# A Nanobody Against Ribosomal Protein bS6: A Methionine Loop Among Glutamates

The most distinctive feature of this site is a methionine. It lies in a loop of the target, a greasy side chain in a neighborhood rich in glutamate. A binder here has to satisfy both characters at once, hydrophobic and acidic.

The target is the small ribosomal subunit protein bS6 from Chloroflexota; the sequence used may be one domain of it. The binder is a nanobody, a single antibody domain that makes most of its contacts through three loops, CDR1, CDR2 and CDR3. Both chains are numbered sequentially from their first residue, not by an antibody scheme.

Target sequence: MDQIRKYELVMAITPMSNEDEINSVLEKIESYINKNGGELTERDNWGIKRLSYPIQKSNEGNYVRTLFSLQASAVKELEVMLNLTEEVLLHMVSKV

Starting nanobody: EVQLVESGGGLVQAGGSLRLSCVASGIIISRKAMAWYRQPPGNERDWVATIFKDRTKYADSVKGRFTVSRDNAKNTLYLQMNSLEPEDTATYYCWDYKNRIWGQGTLVTVSS

The structures and the direction of every binding change came from computation, and no measurement has confirmed them.

The methionine is target M16, flanked by T14 and P15. The nearby acids are target E21, E60, E86 and E87, and target L89 adds a second greasy patch. In the starting model, binder F52 in CDR2 packed on T14, M16, E86 and E87. Its neighbor R55 hydrogen-bonded to the backbone of M16 and formed a salt bridge with E21, while K53 paired with E21 and E87. From CDR1, K32 paired with E86. In CDR3, Y97 packed on L89, and K98 hydrogen-bonded to the backbone of target L82, N83, T85 and V88.

Each variant below was compared with the running best, which at first was this starting design.

## 1. F to S at position 52, Y to F at position 97

Together, these CDR2 and CDR3 mutations were predicted to weaken binding. Binder F52 had packed on target T14, M16, E86 and E87, and Y97 on target L89. The variant's modelled placement was too uncertain for its new contacts to be read. Serine is small and polar, so lost hydrophobic bulk beside M16 may have contributed, but the pair cannot be separated. The running best was unchanged.

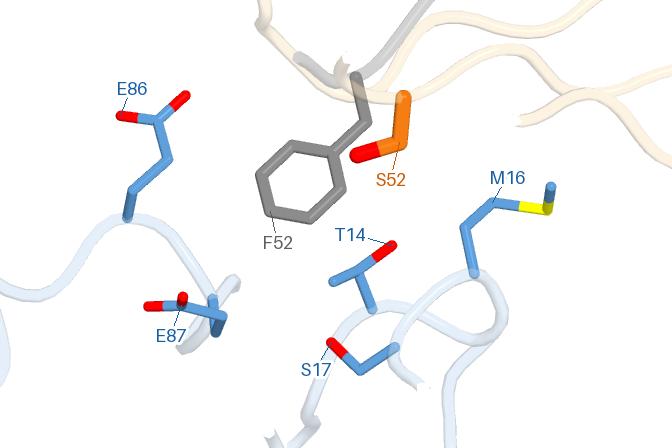
F to S at position 52, with the old side chain in gray, the new one in orange and target residues, including T14, M16, E86 and E87, in blue. These views use one predicted model apiece and draw its polar contacts as dashes; the text goes by what most predictions agree on, which may be fewer bonds.

## 2. F to Y at position 52

This single mutation was also predicted to weaken binding, so F52 stayed. Tyrosine keeps the aromatic ring and adds a hydroxyl group. The model gave no reliable view of its contacts, so the structure does not explain the result. One possibility is that the added polarity suited the surroundings of target M16 less well than plain phenylalanine.

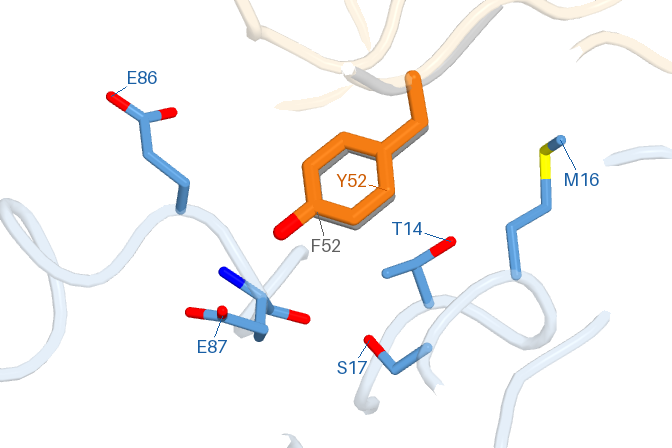
F to Y at position 52, laid onto the earlier design's pose, near target T14, M16, E86 and E87.

## 3. A to V at position 33, N to R at position 99

This pair, one mutation in CDR1 and one in CDR3, was predicted to strengthen binding, and both were carried forward. A33 had only grazed target L89, whereas V33 packed on T14 and L89. N99 had held no lasting contact; R99 formed a salt bridge with target E86. Elsewhere, binder E44 paired with target K57, while F52 lost its packing on E86. Added greasy surface and an added charge pair both plausibly helped, though their shares are unknown.

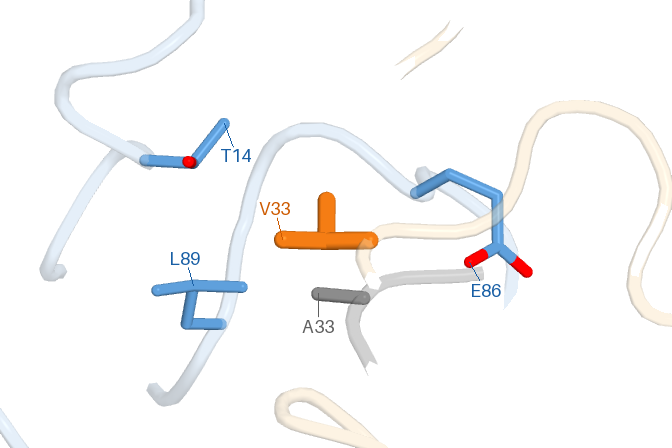
A to V at position 33, near target T14, E86 and L89.

## 4. R to H at position 99

Against the new running best, this mutation was predicted to weaken binding, and R99 was kept. The arginine's salt bridge with target E86 vanished, and H99 found no stable partner. The contacts between binder E44 and target K57 disappeared too. Histidine is usually mostly uncharged near neutral pH, so it is probably a poorer partner for a glutamate.

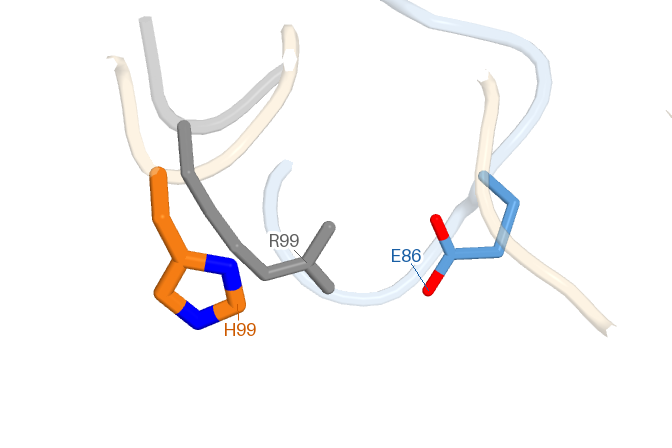
R to H at position 99, near target E86.

## 5. R to E at position 31, K to R at position 57

The combination was predicted to strengthen binding, and both mutations entered the running best. In CDR1, R31 had no lasting contact, and E31 merely brushed target E86. In CDR2, K57 had packed on target M16; R57 kept that packing and added a salt bridge with E60. The backbone of V33 gained a hydrogen bond to E86, though V33 lost its packing on L89 and binder D96 now sat near E86, acid beside acid. The new charge pair at position 57 is a plausible source of the gain, but the two mutations were not tested apart.

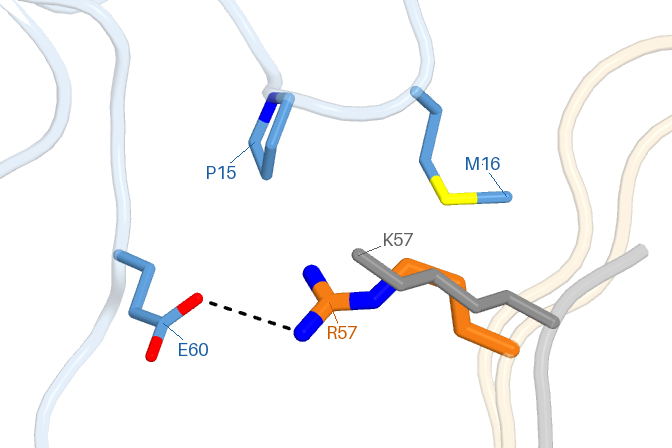
K to R at position 57, near target P15, M16 and E60.

## 6. K to L at position 32, K to L at position 98

Replacing both lysines was predicted to weaken binding by a large margin, and neither leucine was kept. K32 had packed on target E86. K98 had hydrogen-bonded to four backbone positions, at L82, N83, T85 and V88, and packed on N83, E86 and V88. The variant's pose was not dependable. Leucine has neither charge nor hydrogen-bonding ability in its side chain, which probably matters here, but the damage cannot be divided between the two positions.

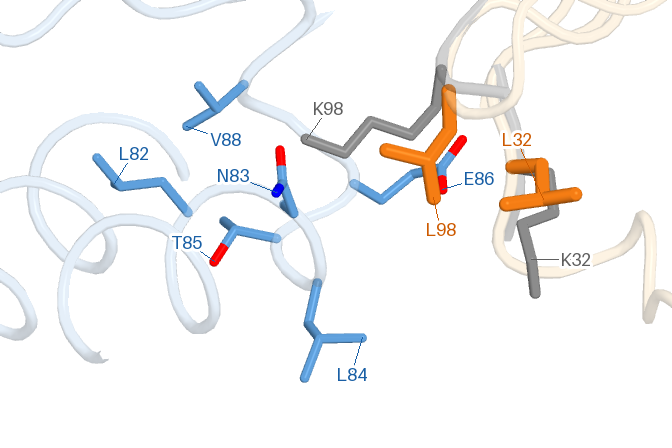
K to L at positions 32 and 98, laid onto the earlier design's pose, near target L82, N83, T85, E86 and V88.

## 7. F to K at position 52, Y to G at position 97

This pair was predicted to weaken binding greatly, leaving the running best as it was. F52 had packed on target T14, M16 and E87, while Y97 touched L89 only lightly. No trustworthy placement emerged for the replacements. Lysine might seem suited to nearby glutamates, yet it gives up the aromatic ring beside M16, and glycine has no side chain to offer. Either loss could have contributed.

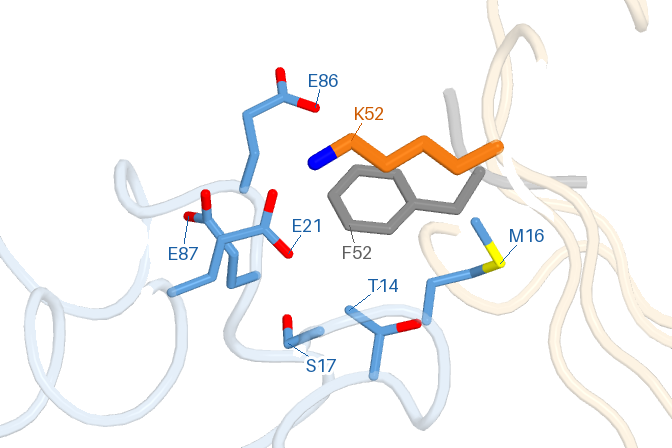
F to K at position 52, near target T14, M16, E21, E86 and E87.

## 8. R to A at position 55

Cutting this CDR2 arginine back to alanine was predicted to weaken binding, so R55 remained. Its side chain had hydrogen-bonded to the backbone of target M16 and paired with E21. A55 kept only a slight touch on M16. New contacts from K53 to target E87 and from Y97 to target N59 evidently did not compensate in the prediction. Because this was a single mutation, the loss can be assigned to it, most simply through the missing charge and hydrogen bond.

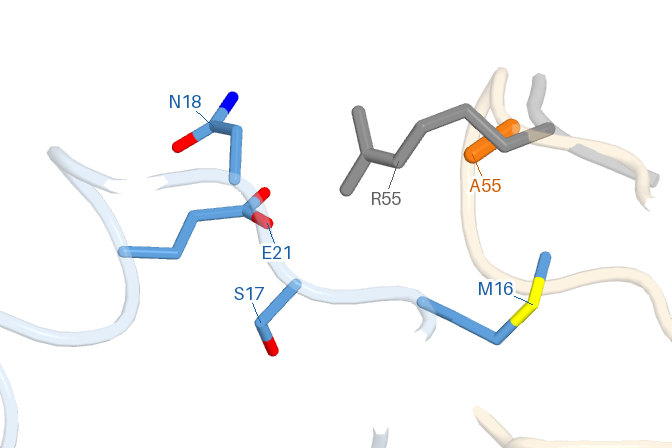
R to A at position 55, near target M16 and E21.

## 9. T to Y at position 50

Here the mutation was predicted to weaken binding by a large margin, and T50 was retained. The contacts would suggest otherwise: T50 had packed on target M16, and Y50 packed on both P15 and M16. V33 also regained packing on L89, and R55 packed on M16. The contacts therefore do not explain the result. Tyrosine is much larger than threonine, so crowding is a possible but unproven cause.

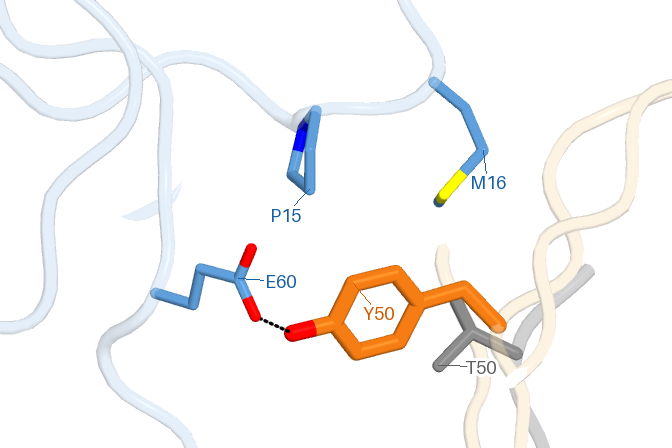
T to Y at position 50, near target P15, M16 and E60.

## 10. K to R at position 32, R to K at position 57

Swapping these two basic residues was predicted to weaken binding greatly, and neither mutation was adopted. R32 kept K32's packing on target E86 and added a salt bridge. K57 still packed on M16 but lost R57's pairing with E60. Meanwhile R99 lost its salt bridge with E86, as did the V33 backbone its hydrogen bond there. One bridge to E86 was thus gained as another was lost, which may be why the extra arginine brought no predicted benefit.

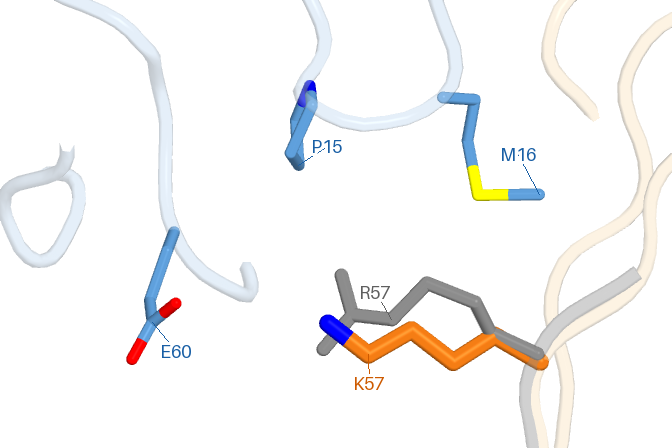
R to K at position 57, near target P15, M16 and E60.

## 11. I to L at position 51, Y to R at position 97

The two mutations together were predicted to weaken binding, and the running best stood. I51 and L51 alike only skimmed target M16. R97 appeared to gain, packing on target L89 and hydrogen-bonding to N59, where Y97 had made only light contact with L89. These contacts do not account for the outcome. A charged side chain beside a leucine may carry a cost that they do not show.

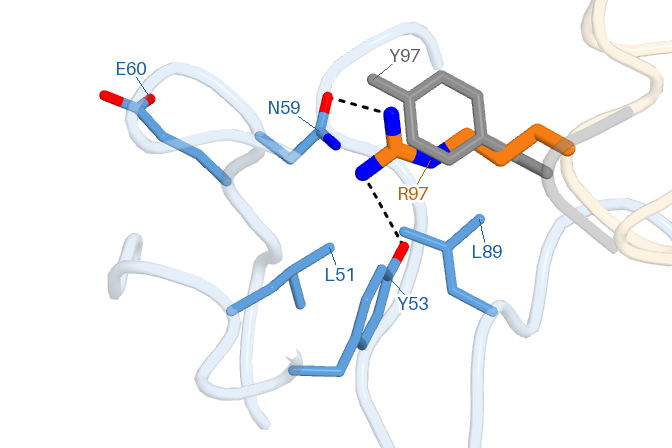
Y to R at position 97, near target N59, E60 and L89.

## 12. T to V at position 56

This mutation was predicted to leave binding essentially unchanged, and it was not carried forward. T56, in CDR2, only skirted target M16, and V56 did the same. The two side chains are similar in size, and exchanging a hydroxyl for a methyl group probably matters little where contact is so slight.

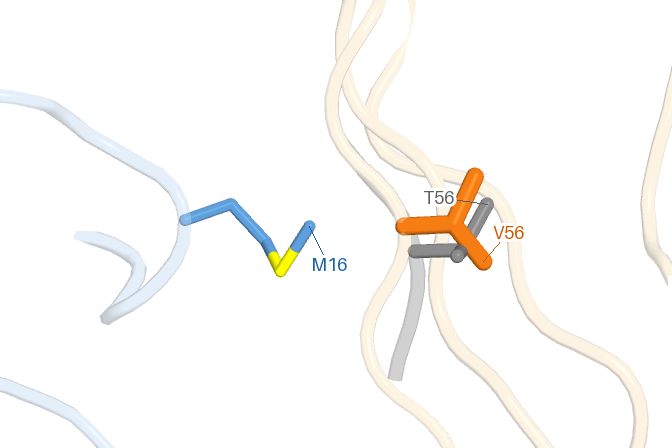
T to V at position 56, near target M16.

## 13. E to K at position 31, R to M at position 100

As a pair, these were predicted to weaken binding, so E31 and R100 stayed. K31 brushed target E86 much as E31 had. R100 had lightly touched N59, L89 and L90, but M100 held nothing steadily. K32 gained a salt bridge with E86 and V33 packed on L89, while the V33 backbone lost its hydrogen bond to E86. The gains and losses are mixed, and the loss of arginine's charge is only one candidate cause.

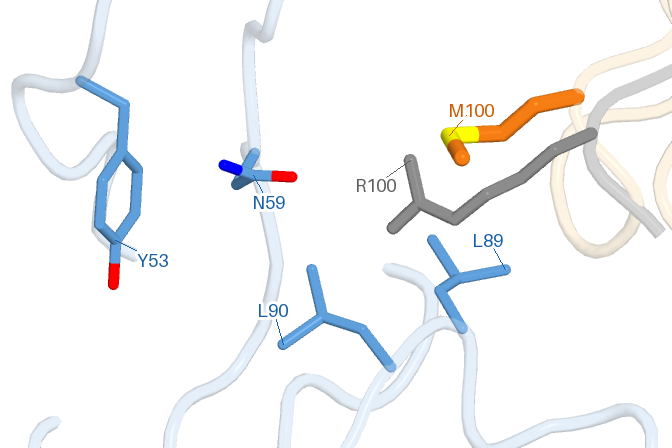
R to M at position 100, near target N59, L89 and L90.

## 14. R to N at position 55, R to S at position 100

Losing both arginines was predicted to weaken binding by a large margin, and the running best kept them. R55 had bonded to the backbone of target M16 and paired with E21; R100 had made light contact with N59, L89 and L90. The new arrangement could not be modelled reliably. Asparagine is polar but shorter and uncharged, so it cannot form the salt bridge with E21. How much position 100 added is unknown.

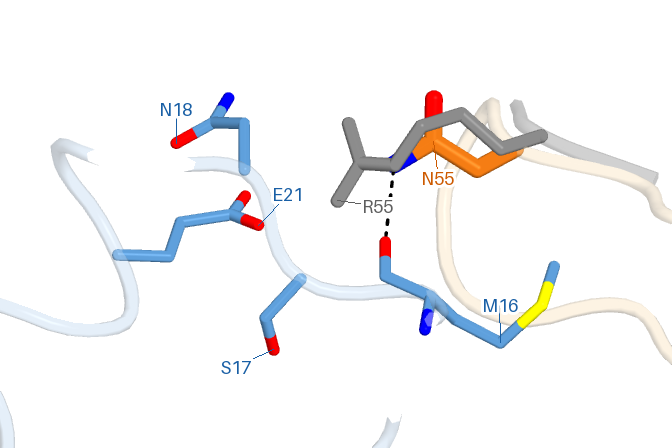
R to N at position 55, near target M16 and E21.

## 15. K to R at position 98

This like-for-like change of charge was predicted to weaken binding greatly, and K98 was retained. The lysine side chain had hydrogen-bonded to the backbone of target L82, N83, T85 and V88. R98 kept only the bond at N83, and packing on V88 was lost as well. Positive charge alone was evidently not enough in the prediction; arginine's bulkier end group may fit this pocket of backbone less well.

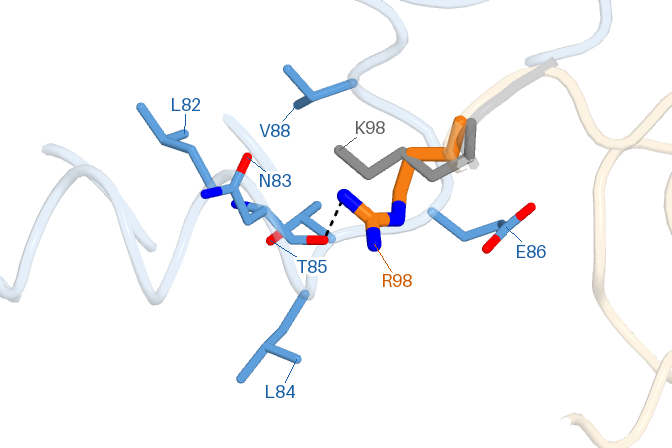
K to R at position 98, near target L82, N83, T85, E86 and V88.

## 16. F to L at position 52, K to R at position 98

This variant was predicted to weaken binding by a large margin, and neither mutation was taken up. F52 had packed on target T14, M16 and E87, and K98 had held its set of backbone bonds. The replacement contacts were too uncertain to interpret. Since K to R at position 98 had already been predicted to cause a large loss alone, the effect of leucine at position 52 remains unresolved.

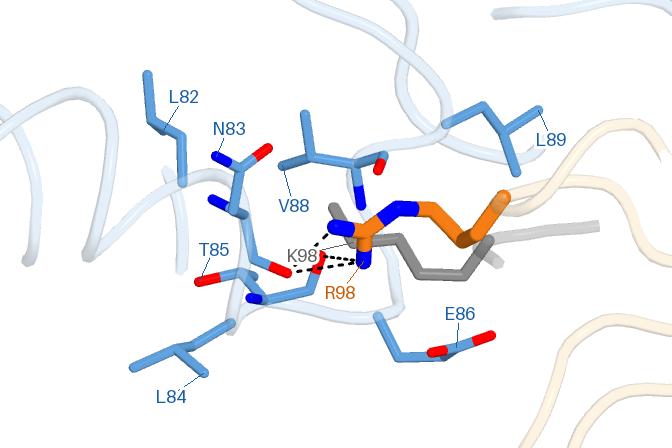
K to R at position 98, near target L82, N83, T85, E86, V88 and L89.

## 17. I to D at position 51, F to E at position 52

Placing two acids side by side in CDR2 was predicted to weaken binding greatly, and the running best was untouched. I51 had barely met target M16, while F52 had packed on T14, M16 and E87. No dependable pose was obtained. Negative side chains near target glutamates should repel them, and the aromatic ring was lost too, but the two positions cannot be judged separately.

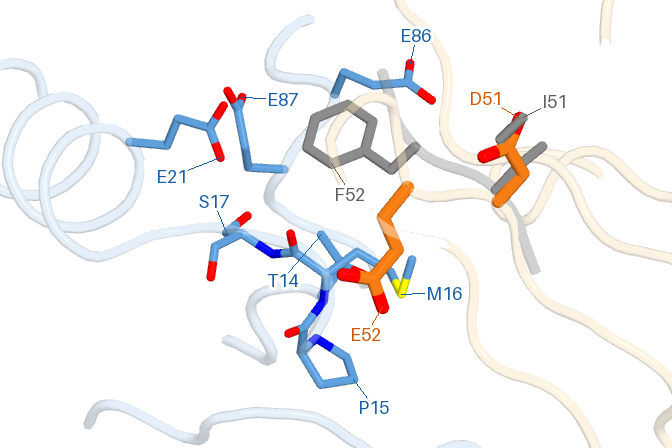
I to D at position 51 and F to E at position 52, laid onto the earlier design's pose, near target T14, M16, E21, E86 and E87.

## 18. K to L at position 98, R to E at position 99

These adjacent CDR3 mutations were predicted to weaken binding by a large margin, and both original residues stayed. K98 had been bonded to the backbone of target L82, N83, T85 and V88, and R99 had paired with E86. The variant's contacts could not be trusted. Leucine cannot replace the lysine's hydrogen bonds, and glutamate would put like charge near E86; either could plausibly hurt.

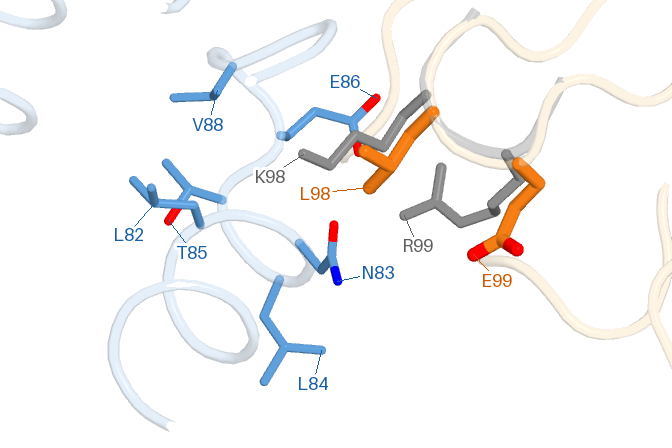
K to L at position 98 and R to E at position 99, laid onto the earlier design's pose, near target L82, N83, T85, E86 and V88.

## 19. Y to V at position 97

This single CDR3 mutation was predicted to strengthen binding, and V97 joined the running best. Y97 had only grazed target L89, whereas V97 packed on it. Valine is smaller and wholly hydrophobic, which may suit contact with a leucine better than the larger tyrosine with its hydroxyl group.

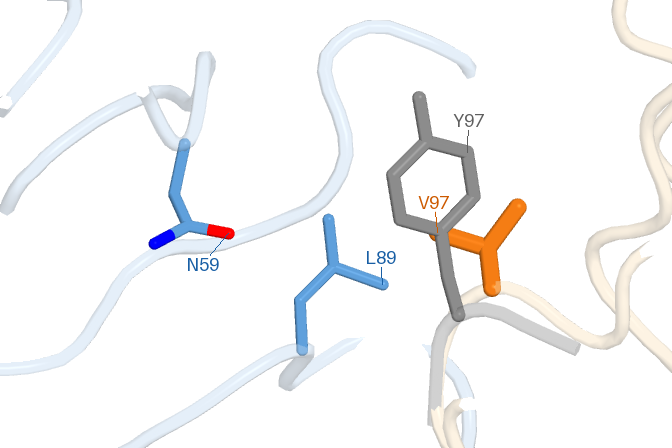
Y to V at position 97, near target N59 and L89.

## The Final Design

The overall best is the design ending with V97. It differs from the start by E31, V33, R57, V97 and R99, and its predicted binding is far stronger than that of the starting design.

Final nanobody: EVQLVESGGGLVQAGGSLRLSCVASGIIISEKVMAWYRQPPGNERDWVATIFKDRTRYADSVKGRFTVSRDNAKNTLYLQMNSLEPEDTATYYCWDVKRRIWGQGTLVTVSS

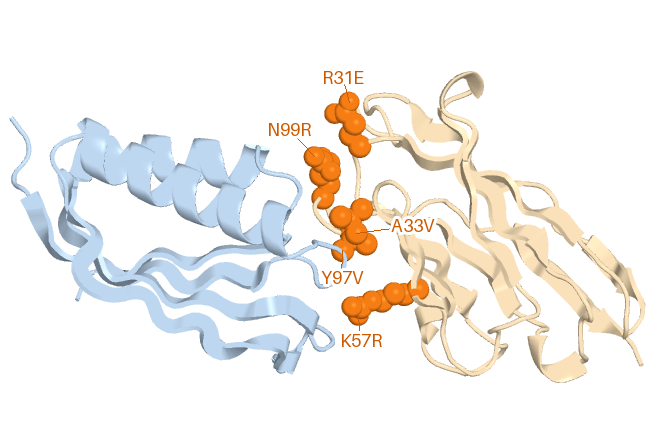
The whole final complex, with the target in pale blue, the binder in pale orange and the side chains that differ from the start as orange spheres.

## What This Target Wants From a Binder

The final interface, modelled with moderate confidence, answers both sides of the site. Around target M16, the predictions favor phenylalanine at binder position 52. Tyrosine alone was predicted to be worse there, and serine, lysine, leucine and glutamate all appeared in losing pairs. Position 50 favors a small threonine over tyrosine. Position 55 favors arginine, which reaches both the M16 backbone and E21; alanine alone was predicted to weaken binding.

K98 is the clearest requirement in CDR3. Its side chain bonds to several target backbone positions, and even arginine was predicted to be a poor substitute. Beside it, R99 suits E86 better than histidine does. At position 97, a compact hydrophobic valine is favored against L89, while phenylalanine, glycine and arginine were seen only in losing pairs.

Other lessons are less certain. V33 and R57 each arrived in a favorable pair, so their separate value is unproven. In the final model, R57 hydrogen-bonds to the P15 backbone and packs on P15 and M16, and its earlier pairing with E60 is no longer listed. R100 now hydrogen-bonds to Q56 and N59, but it was replaced only alongside other mutations. Position 56 appears tolerant, at least of valine.

Overall, the predictions favor an aromatic ring at M16, well-placed basic residues for the glutamates and exposed backbone, and a small greasy contact at L89. They advise against trading away K98, adding bulk at position 50, or placing acids where the target is already acidic. They also caution that more contacts do not always mean stronger predicted binding.